# Antibody Fv substitutions against a Microbulbifer 2Fe-2S protein

The target is a 2Fe-2S iron-sulfur cluster-binding protein from an unclassified Microbulbifer.

Target sequence: MEIQVKTREGESQSIEVESGSNLMQVLSEDFDVAGTCGGSASCGTCHIYLNATWTQILGEQTEDESYMLEALADMVEVRPGSRLACQITLCEEHCGLQLELAPEV

Starting Fv, numbered sequentially along each chain: VH: QVQLQQSGAELVRPGTSVKVSCKASGYTSDKYFMQWIKQRPGQGLEWIGVIYFYSGKSDYNANFKGKATLTADKSSSIVYMQLSSLTSDDSAVYFCARPKDHTESYLDYWGQGTTLTVSS VL: DVVMTQTPLSLPVSLGDQASISCSSSQSENPYLLFPDYHWYLQKPGQSPKLLIYKVSNRASGVPDRFSGSGSGTYFTLKISRVEAEDLGVYFCSQSDGYRNTFGGGTKLEIK

A model of the two together, with the target as the first chain:
Amino acid sequence: MEIQVKTREGESQSIEVESGSNLMQVLSEDFDVAGTCGGSASCGTCHIYLNATWTQILGEQTEDESYMLEALADMVEVRPGSRLACQITLCEEHCGLQLELAPEV
Amino acid sequence: QVQLQQSGAELVRPGTSVKVSCKASGYTSDKYFMQWIKQRPGQGLEWIGVIYFYSGKSDYNANFKGKATLTADKSSSIVYMQLSSLTSDDSAVYFCARPKDHTESYLDYWGQGTTLTVSS
Amino acid sequence: DVVMTQTPLSLPVSLGDQASISCSSSQSENPYLLFPDYHWYLQKPGQSPKLLIYKVSNRASGVPDRFSGSGSGTYFTLKISRVEAEDLGVYFCSQSDGYRNTFGGGTKLEIK
Repeated sequence: MEIQVKTREGESQSIEVESGSNLMQVLSEDFDVAGTCGGSASCGTCHIYLNATWTQILGEQTEDESYMLEALADMVEVRPGSRLACQITLCEEHCGLQLELAPEV
Repeated sequence: QVQLQQSGAELVRPGTSVKVSCKASGYTSDKYFMQWIKQRPGQGLEWIGVIYFYSGKSDYNANFKGKATLTADKSSSIVYMQLSSLTSDDSAVYFCARPKDHTESYLDYWGQGTTLTVSS
Repeated sequence: DVVMTQTPLSLPVSLGDQASISCSSSQSENPYLLFPDYHWYLQKPGQSPKLLIYKVSNRASGVPDRFSGSGSGTYFTLKISRVEAEDLGVYFCSQSDGYRNTFGGGTKLEIK
């Protein structure tokens, strides 16, 4: 399946991904995204932005995710479409997913 | 060639509901988005919402939350839009539309429109 | 929410004239705006809208080269180098982001 990633430089790329993959791991292979997220504030590089439609389709943030995003808000813009990629497991209904990498902290 | 065929014109009373259909043909995949657009007489175009046909999940313009409900029937390749609690403000032509490429949002394919008249 | 402001509302022309239609976006107020793109549609009387220009400057299939689009940031322009009778109708700009669309108010291109 394909997803569309907008880099921090504003460049859009389509990448091929497998259903069942962890989104942070996928992004770490092709982009400058840290491959490790232990559920701590260290997930600053796995922070992504979603548009309104994909925010609805992917569903709600977990409580841990919301807490971590709140902690990041002091260092980077957090939007209603903010997610942590480590919390997203890709499946077939995510075909065509559109995301932007958030600024590094 | 992709074609979008909508159901016929509707004349309905205020306070009722109506269901408009949009049948898609010529598609090779069920992984596509269908958008709905309202056009009141002599006025512009207003985006109502979108449904992902594969999952049945949808997103709405805030002005249409509670007014419009989008559903999909995978066995027939039909997308439905239900409008509830109808008033004269709902009198309009309604279009279904979608991109040629499912990853894009510009609208290549449009249905012929369904005219809804809510008589007072 | 995004607001698309389109000018002029009415554009009377003679056949063969050059025509220009402008559109601007209030994109800074949308917290979800991510992949903004800008498009132009033509709606002839009694018909569905038809895509003319996608992603600012790309002509849709079958659209004559007398149509051109340009712009950057939040300001976009559609130009018709030599207006023909078949070009008359209402032109709409739009901003899309993902599968959401916002349309401008329309510009009626008419004779005289």

All structures and binding effects here are model predictions, and experiments might show otherwise.

## CDR-L1 and the heavy-chain loops

Trial 1 combines heavy-chain Lys31Tyr with light-chain Tyr32Leu and Phe35Trp, and is predicted to be harmful to binding relative to the starting design, which remains the current lead. In CDR-H1, Tyr31 replaces a salt bridge to target Glu92 with a hydrogen bond. In CDR-L1, Leu32 gains a backbone hydrogen bond to target Ala52 but loses Thr55 and Gly81, while Trp35 extends to target Gln4 and Val5. The added contacts may not repay the lost charge pair and ring.

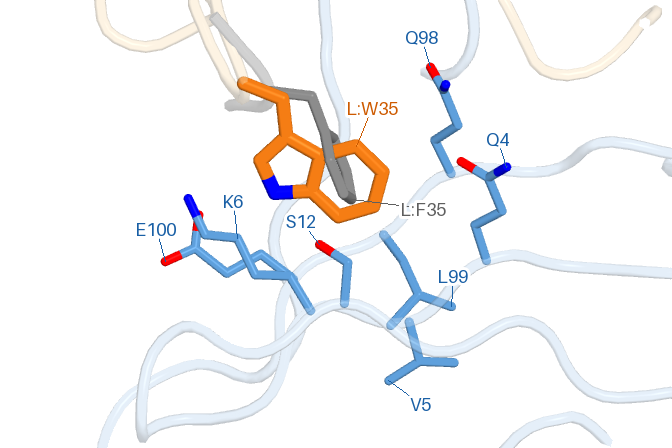
Light-chain Phe35Trp near target Gln4, Val5, Lys6 and Gln98, with the old side chain gray, the new one orange and target residues blue. Throughout, dashed lines are the polar contacts of just the one model drawn; the text counts only contacts that most of the models share.

In trial 2, the heavy-chain Tyr52Leu substitution is neutral with respect to predicted affinity and is not kept. This CDR-H2 position moves from target Glu93 to the hydrophobic Trp54 and Ile57, which suit leucine. Elsewhere, one backbone hydrogen bond forms and another disappears, as does the heavy-chain Lys31 salt bridge, so gains and losses plausibly cancel.

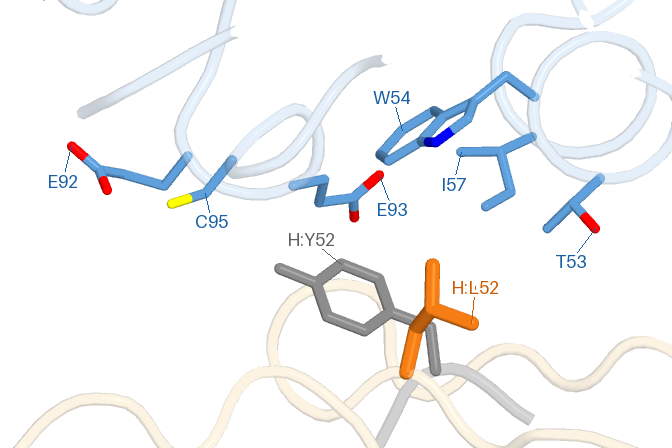
Heavy-chain Tyr52Leu near target Trp54, Ile57 and Glu93.

Once heavy-chain Val50Leu, His102Asn and Thr103Leu are made in trial 3, the modelled interaction is strengthened, and this becomes the current lead. Leu50 packs against target Thr53, which the shorter valine only grazes. In CDR-H3, Asn102 gives up a marginal contact with target Cys95, and Leu103 trades a backbone hydrogen bond to target Gln98 for packing at Gly96. Closer packing may help, but the trial isolates no single substitution.

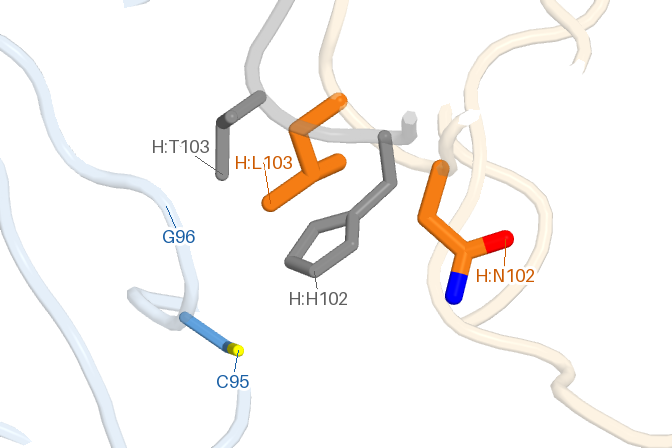
Heavy-chain Thr103Leu and His102Asn near target Cys95 and Gly96.

In trial 4, heavy-chain Ser55Thr with light-chain Tyr32Met and Arg100His disfavors predicted binding and is discarded. Thr55 still meets target Glu93. However, flexible Met32 retains only Pro80 of the target patch covered by tyrosine, and the shorter His100 hardly reaches target Ala52. Heavy-chain Asp59 also loses its hydrogen bond to target Thr53, suggesting a generally looser fit.

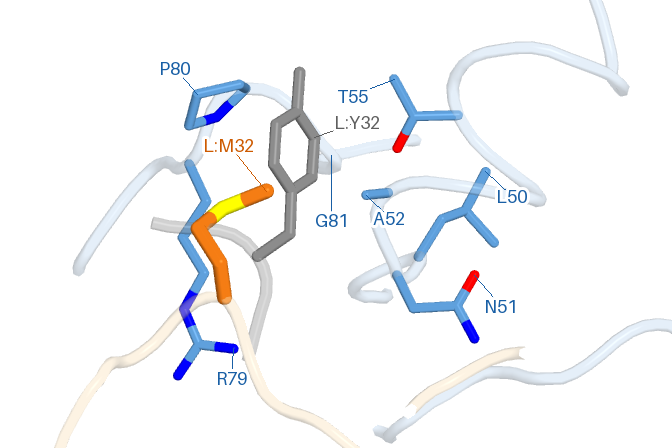
Light-chain Tyr32Met near target Asn51, Ala52, Thr55 and Pro80.

## CDR-L3 and the surface around target Thr53

For the light-chain Gly98Ser variant of trial 5, we would expect weaker binding than the current lead's, so glycine stays. Glycine only brushes target Asn51 and Gln98, whereas serine hydrogen-bonds to Asn51 and, through its backbone, to target Thr53. These gains do not explain the outcome. The loop may need a backbone shape that glycine adopts more easily.

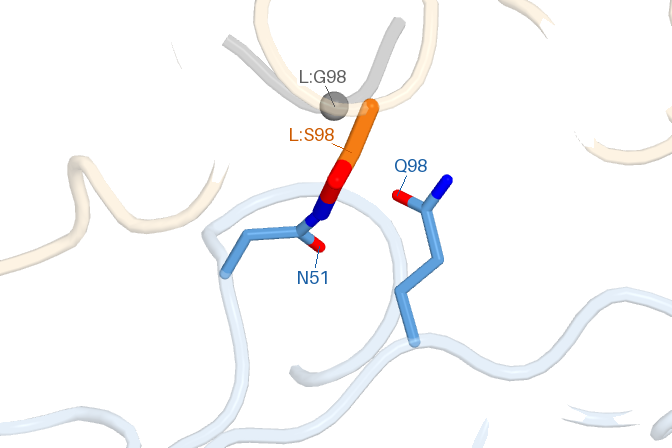
Light-chain Gly98Ser near target Asn51 and Gln98.

In trial 6, heavy-chain Tyr54Lys with light-chain Phe35Leu and Tyr99Glu sharply lowers predicted binding and is rejected. The variant cannot be placed reliably, so its contacts are unknown. It removes rings from three target patches: Tyr54 from Glu92 and Glu93, Phe35 from Lys6, Gln98 and Leu99, and Tyr99 from the area around Thr53 and Trp54. The new glutamate may also be unwelcome near an acidic surface.

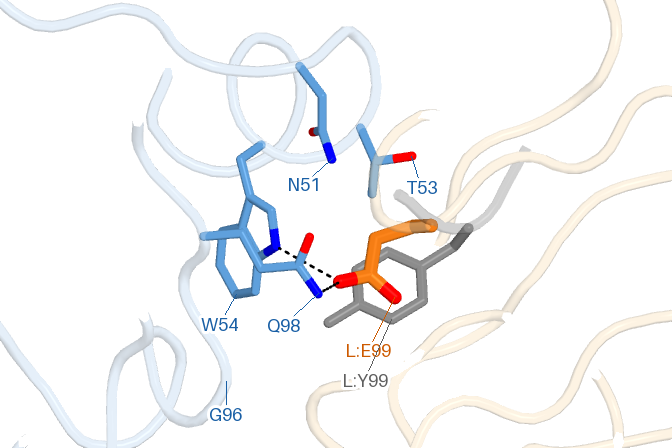
Light-chain Tyr99Glu with target Thr53, Trp54, Gly96 and Gln98.

Trial 7, with heavy-chain Asp59Ile and Leu103Thr and light-chain Tyr99Trp, is predicted to be very harmful to binding and is dropped. Again no dependable pose emerges. Isoleucine cannot reproduce the Asp59 hydrogen bond to target Thr53, threonine offers less bulk at target Gly96, and tryptophan might crowd the tyrosine's site. Their separate effects are unresolved.

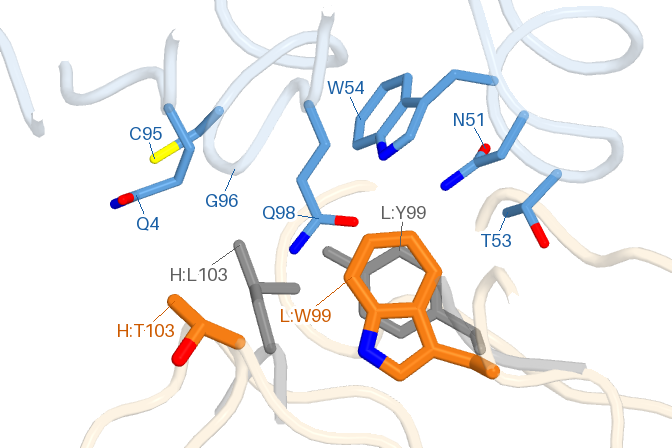
Light-chain Tyr99Trp and heavy-chain Leu103Thr with target Thr53, Trp54, Gly96 and Gln98.

In trial 8, the heavy-chain Lys31Asn and Leu50Thr and light-chain Tyr32Val substitutions greatly reduce predicted affinity and are not retained. Asn31 loses the salt bridge to target Glu92, Thr50 leaves target Thr53, and Val32 abandons the target Pro80 patch, merely grazing Lys6. Shortening all three side chains probably removes support at widely separated points.

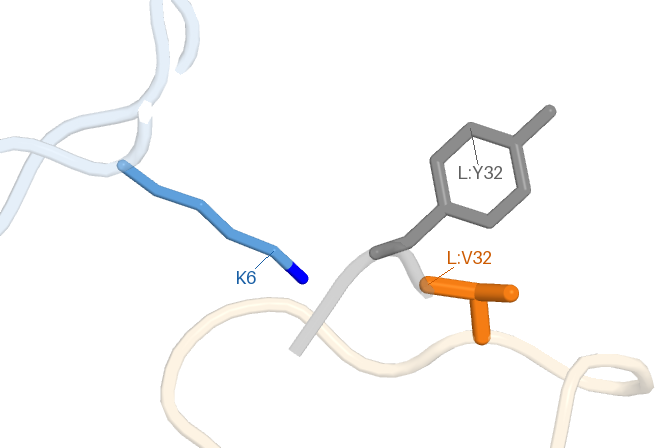
Light-chain Tyr32Val near target Lys6, with the old binder laid onto the new pose.

Once heavy-chain Tyr52Asn and light-chain Tyr99Gly are made in trial 9, the predicted interaction is strengthened, and the variant becomes the current lead. Asn52 hydrogen-bonds to the backbone of target Glu93, replacing the tyrosine's packing and its bond to the target Cys95 backbone. Gly99 gives up the ring's contacts but forms a backbone hydrogen bond to target Thr53. Light-chain Asp97 also gains a hydrogen bond to target Asn51, although a few contacts lapse elsewhere. Removing bulk may let the loops settle into better polar contacts, but neither substitution can be credited alone.

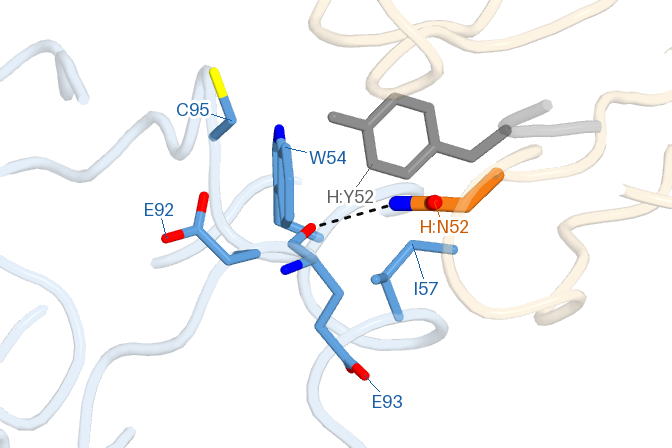
Heavy-chain Tyr52Asn near target Ile57, Glu93 and Cys95.

In trial 10, heavy-chain Tyr54Phe with light-chain Phe35Tyr and Gly99Tyr strongly disfavors modelled binding and is set aside. Phe54 keeps its packing on target Glu92 and Glu93, while Tyr35 bonds to the target backbone at Lys6 and Leu99 but loses Gln4. The restored Tyr99 makes only glancing contact, without the glycine's bond to target Thr53, and light-chain Asp97 leaves target Asn51. This is consistent with a large side chain displacing CDR-L3.

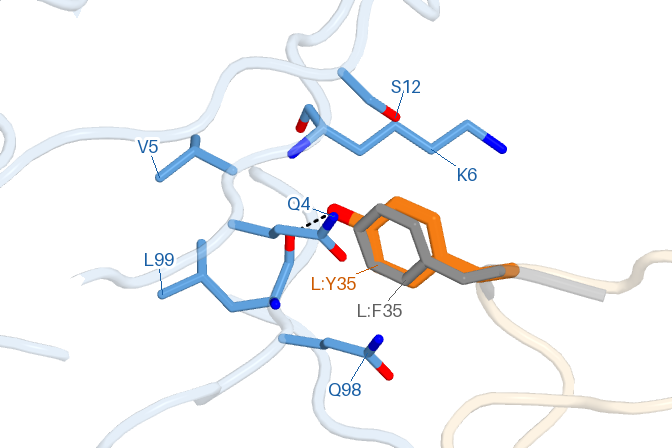
Light-chain Phe35Tyr near target Gln4, Lys6, Gln98 and Leu99.

For trial 11, combining heavy-chain Ser55His with light-chain Gly98Asn and Arg100Trp, we would expect far weaker binding than the current lead's, which stays in place. The model finds no convincing arrangement. The original residues contact target Glu93, Gln98 and Ala52, respectively, and bulkier replacements may not fit those sites.

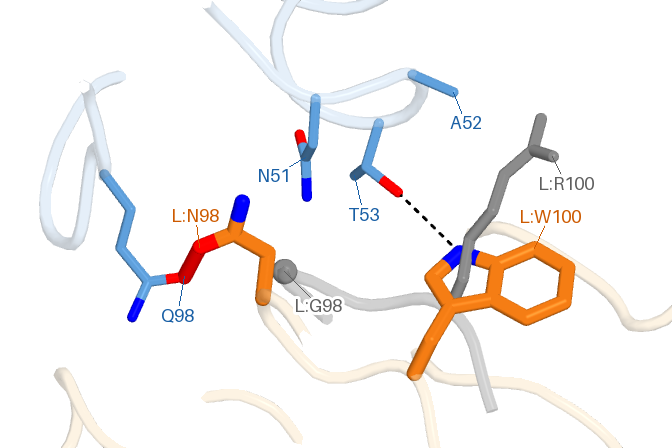
Light-chain Gly98Asn and Arg100Trp with target Asn51, Ala52, Thr53 and Gln98.

## The aromatic contacts and CDR-H3

In trial 12, light-chain Tyr32Phe keeps predicted binding steady and is not adopted. Tyrosine in the current lead rests on target Arg79 and Pro80, while phenylalanine covers target Asn51, Ala52, Thr55 and Pro80. The hydroxyl appears dispensable when a ring still lies against the proline.

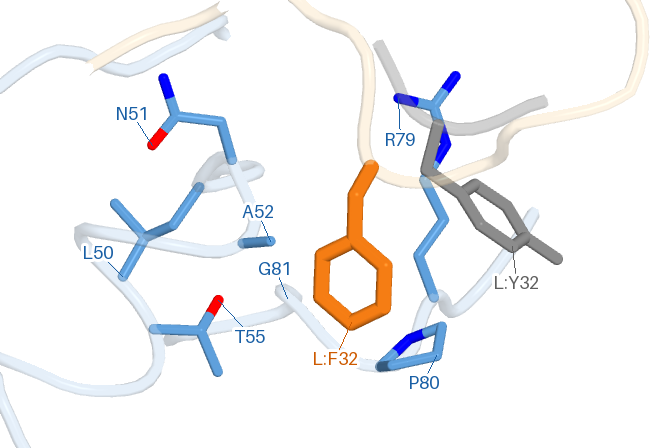
Light-chain Tyr32Phe near target Asn51, Ala52, Arg79 and Pro80.

In trial 13, heavy-chain Leu103Thr is predicted to be beneficial for binding and gives the new current lead. It restores the starting residue, exchanging leucine's packing on target Glu2 and Gly96 for faint contact. The contacts do not explain the gain, though a small polar residue may suit this edge better. The result suggests that leucine was not the source of the improvement in trial 3.

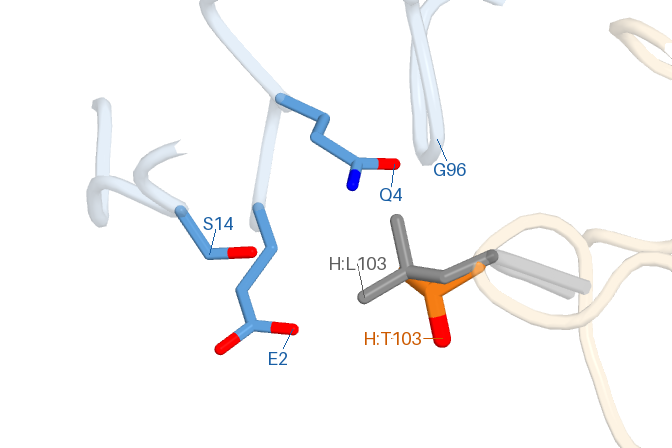
Heavy-chain Leu103Thr near target Glu2 and Gly96.

In trial 14, the heavy-chain Tyr54Val and light-chain Tyr32His and Phe35Gly substitutions severely reduce predicted affinity and are discarded. The pose is too uncertain to assign contacts. In the current lead, Tyr54 covers target Glu92 and Glu93, Tyr32 bonds to target Glu77 and packs on Arg79 and Pro80, and Phe35 meets target Gln4, Lys6 and Gln98. The smaller replacements probably cannot cover these surfaces.

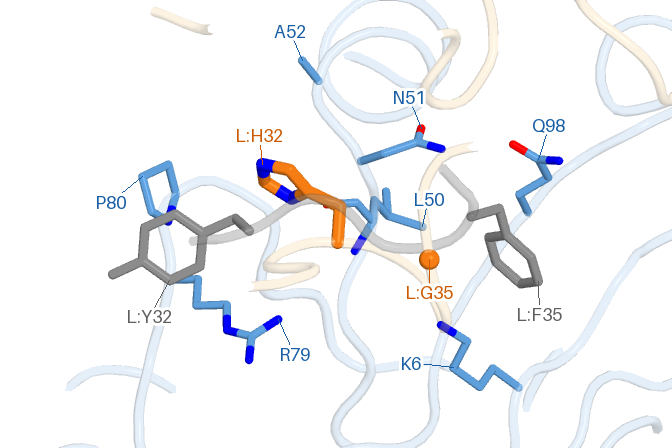
Light-chain Tyr32His and Phe35Gly with target Lys6, Arg79, Pro80 and Gln98, the variant laid onto the earlier design's pose.

## The flanks of CDR-H2 and CDR-L3

Once heavy-chain Ser58Thr and Asn102His and light-chain Gly98Ser are made in trial 15, the predicted interaction is badly undermined, and the current lead stands. No trustworthy pose results. Ser58 and Asn102 have only marginal contacts beforehand, whereas the Gly98 backbone bonds to target Thr53 and Gln98. Given trial 5, the serine is a plausible contributor.

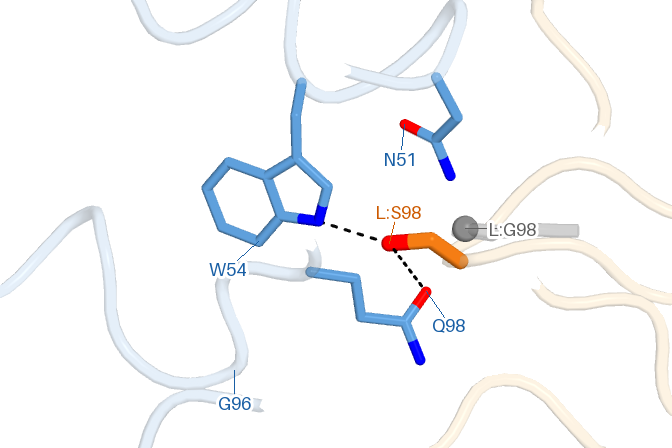
Light-chain Gly98Ser with target Asn51, Trp54, Gly96 and Gln98.

In trial 16, heavy-chain Tyr54Phe, Pro99Ile and Ser105Thr strongly disfavor computed binding and are rejected. Phe54 still packs on target Glu92 and Glu93, and positions 99 and 105 have no stable target contact before or after. The contacts leave the loss unexplained, although the missing hydroxyl or an altered CDR-H3 shape could matter.

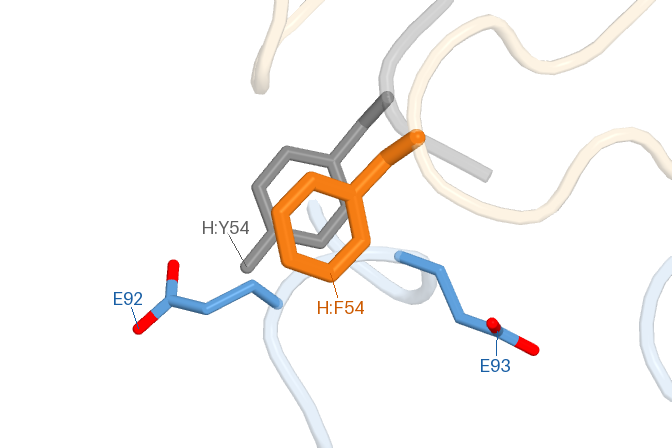
Heavy-chain Tyr54Phe near target Glu92 and Glu93.

For trial 17, pairing heavy-chain Tyr54Leu with light-chain Phe35Tyr, we would expect much weaker binding than the current lead's, so neither is kept. Leu54 still touches target Glu92 and Glu93, but Tyr35 holds only target Lys6, losing Gln4 and Gln98. Heavy-chain Lys31 also loses its salt bridge to target Glu92. Small packing gains elsewhere apparently fail to compensate.

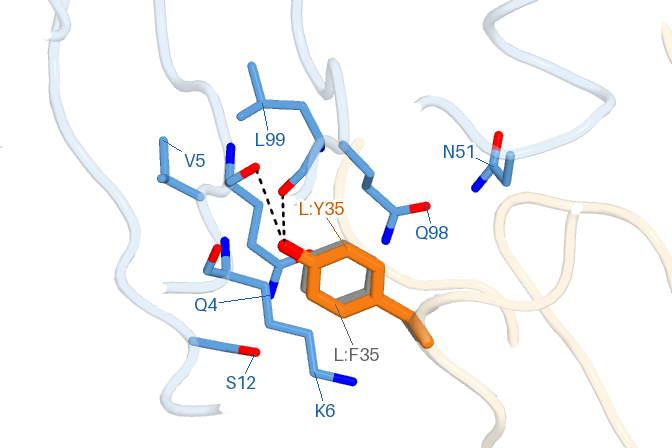
Light-chain Phe35Tyr near target Gln4, Lys6 and Gln98.

In trial 18, light-chain Asp97Leu markedly lowers predicted binding and is not carried forward. Aspartate packs against and hydrogen-bonds to target Asn51, and the leucine variant has no reliable pose. A nonpolar side chain cannot accept that bond, which suggests that this polar pairing helps to position CDR-L3.

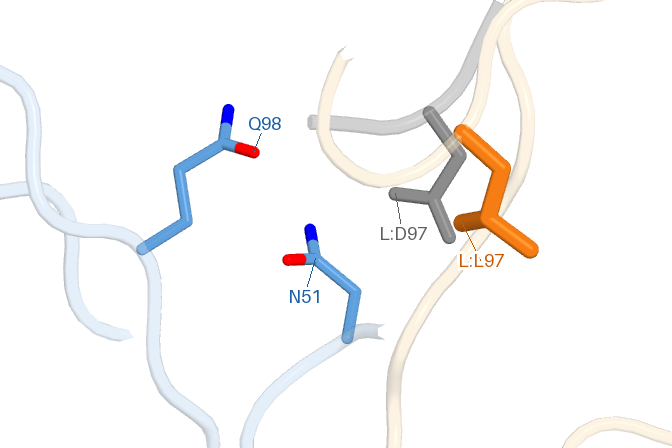
Light-chain Asp97Leu with target Asn51 and Gln98, the variant laid onto the earlier design's pose.

## The final design and the target's preferences

The best design is that of trial 13, which has a confidently modelled interface and is predicted to bind far better than the starting Fv. It carries heavy-chain Val50Leu, Tyr52Asn and His102Asn and light-chain Tyr99Gly.

Final sequence: VH: QVQLQQSGAELVRPGTSVKVSCKASGYTSDKYFMQWIKQRPGQGLEWIGLINFYSGKSDYNANFKGKATLTADKSSSIVYMQLSSLTSDDSAVYFCARPKDNTESYLDYWGQGTTLTVSS VL: DVVMTQTPLSLPVSLGDQASISCSSSQSENPYLLFPDYHWYLQKPGQSPKLLIYKVSNRASGVPDRFSGSGSGTYFTLKISRVEAEDLGVYFCSQSDGGRNTFGGGTKLEIK

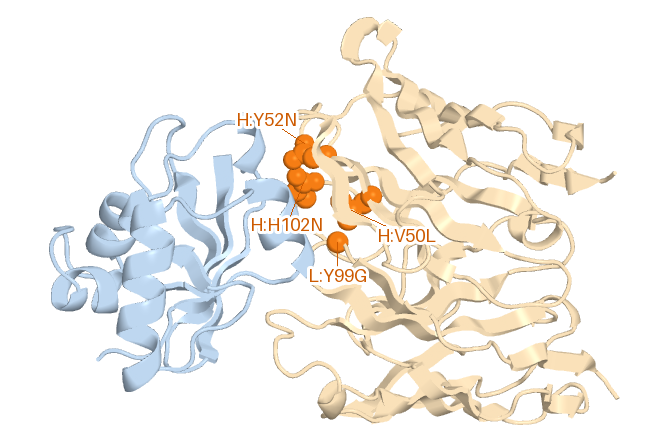
The final complex, with the target pale blue, the binder pale orange and side chains that differ from the start as orange spheres.

The predictions favor a compact, polar CDR-L3. Light-chain Asp97 pairs with target Asn51, and Gly98 bonds through its backbone to target Thr53 and Gln98, with Gly99 beside it. In CDR-L1, they favor tyrosine or phenylalanine at position 32 against target Pro80 and Phe35 against target Lys6 and Gln98. Light-chain Leu34, never varied, packs broadly around target Tyr49 and Leu99.

On the heavy chain, the favored design meets target Glu92 and Glu93 with the positive charges of Lys31 and Lys57, the ring of Tyr54 and a hydrogen bond from Asn52. Phe33 covers target Trp54 and Ile57, Leu50 and Asp59 engage target Thr53, and threonine is preferred to leucine at position 103.

Single substitutions argue against a nonpolar residue at light-chain 97 and against adding even a small side chain at light-chain 98. Combined substitutions argue, less directly, against replacing heavy-chain Lys31 or Tyr54, replacing light-chain Phe35, or removing the six-membered ring at light-chain 32. Additional contacts alone do not reliably improve predicted binding to this target.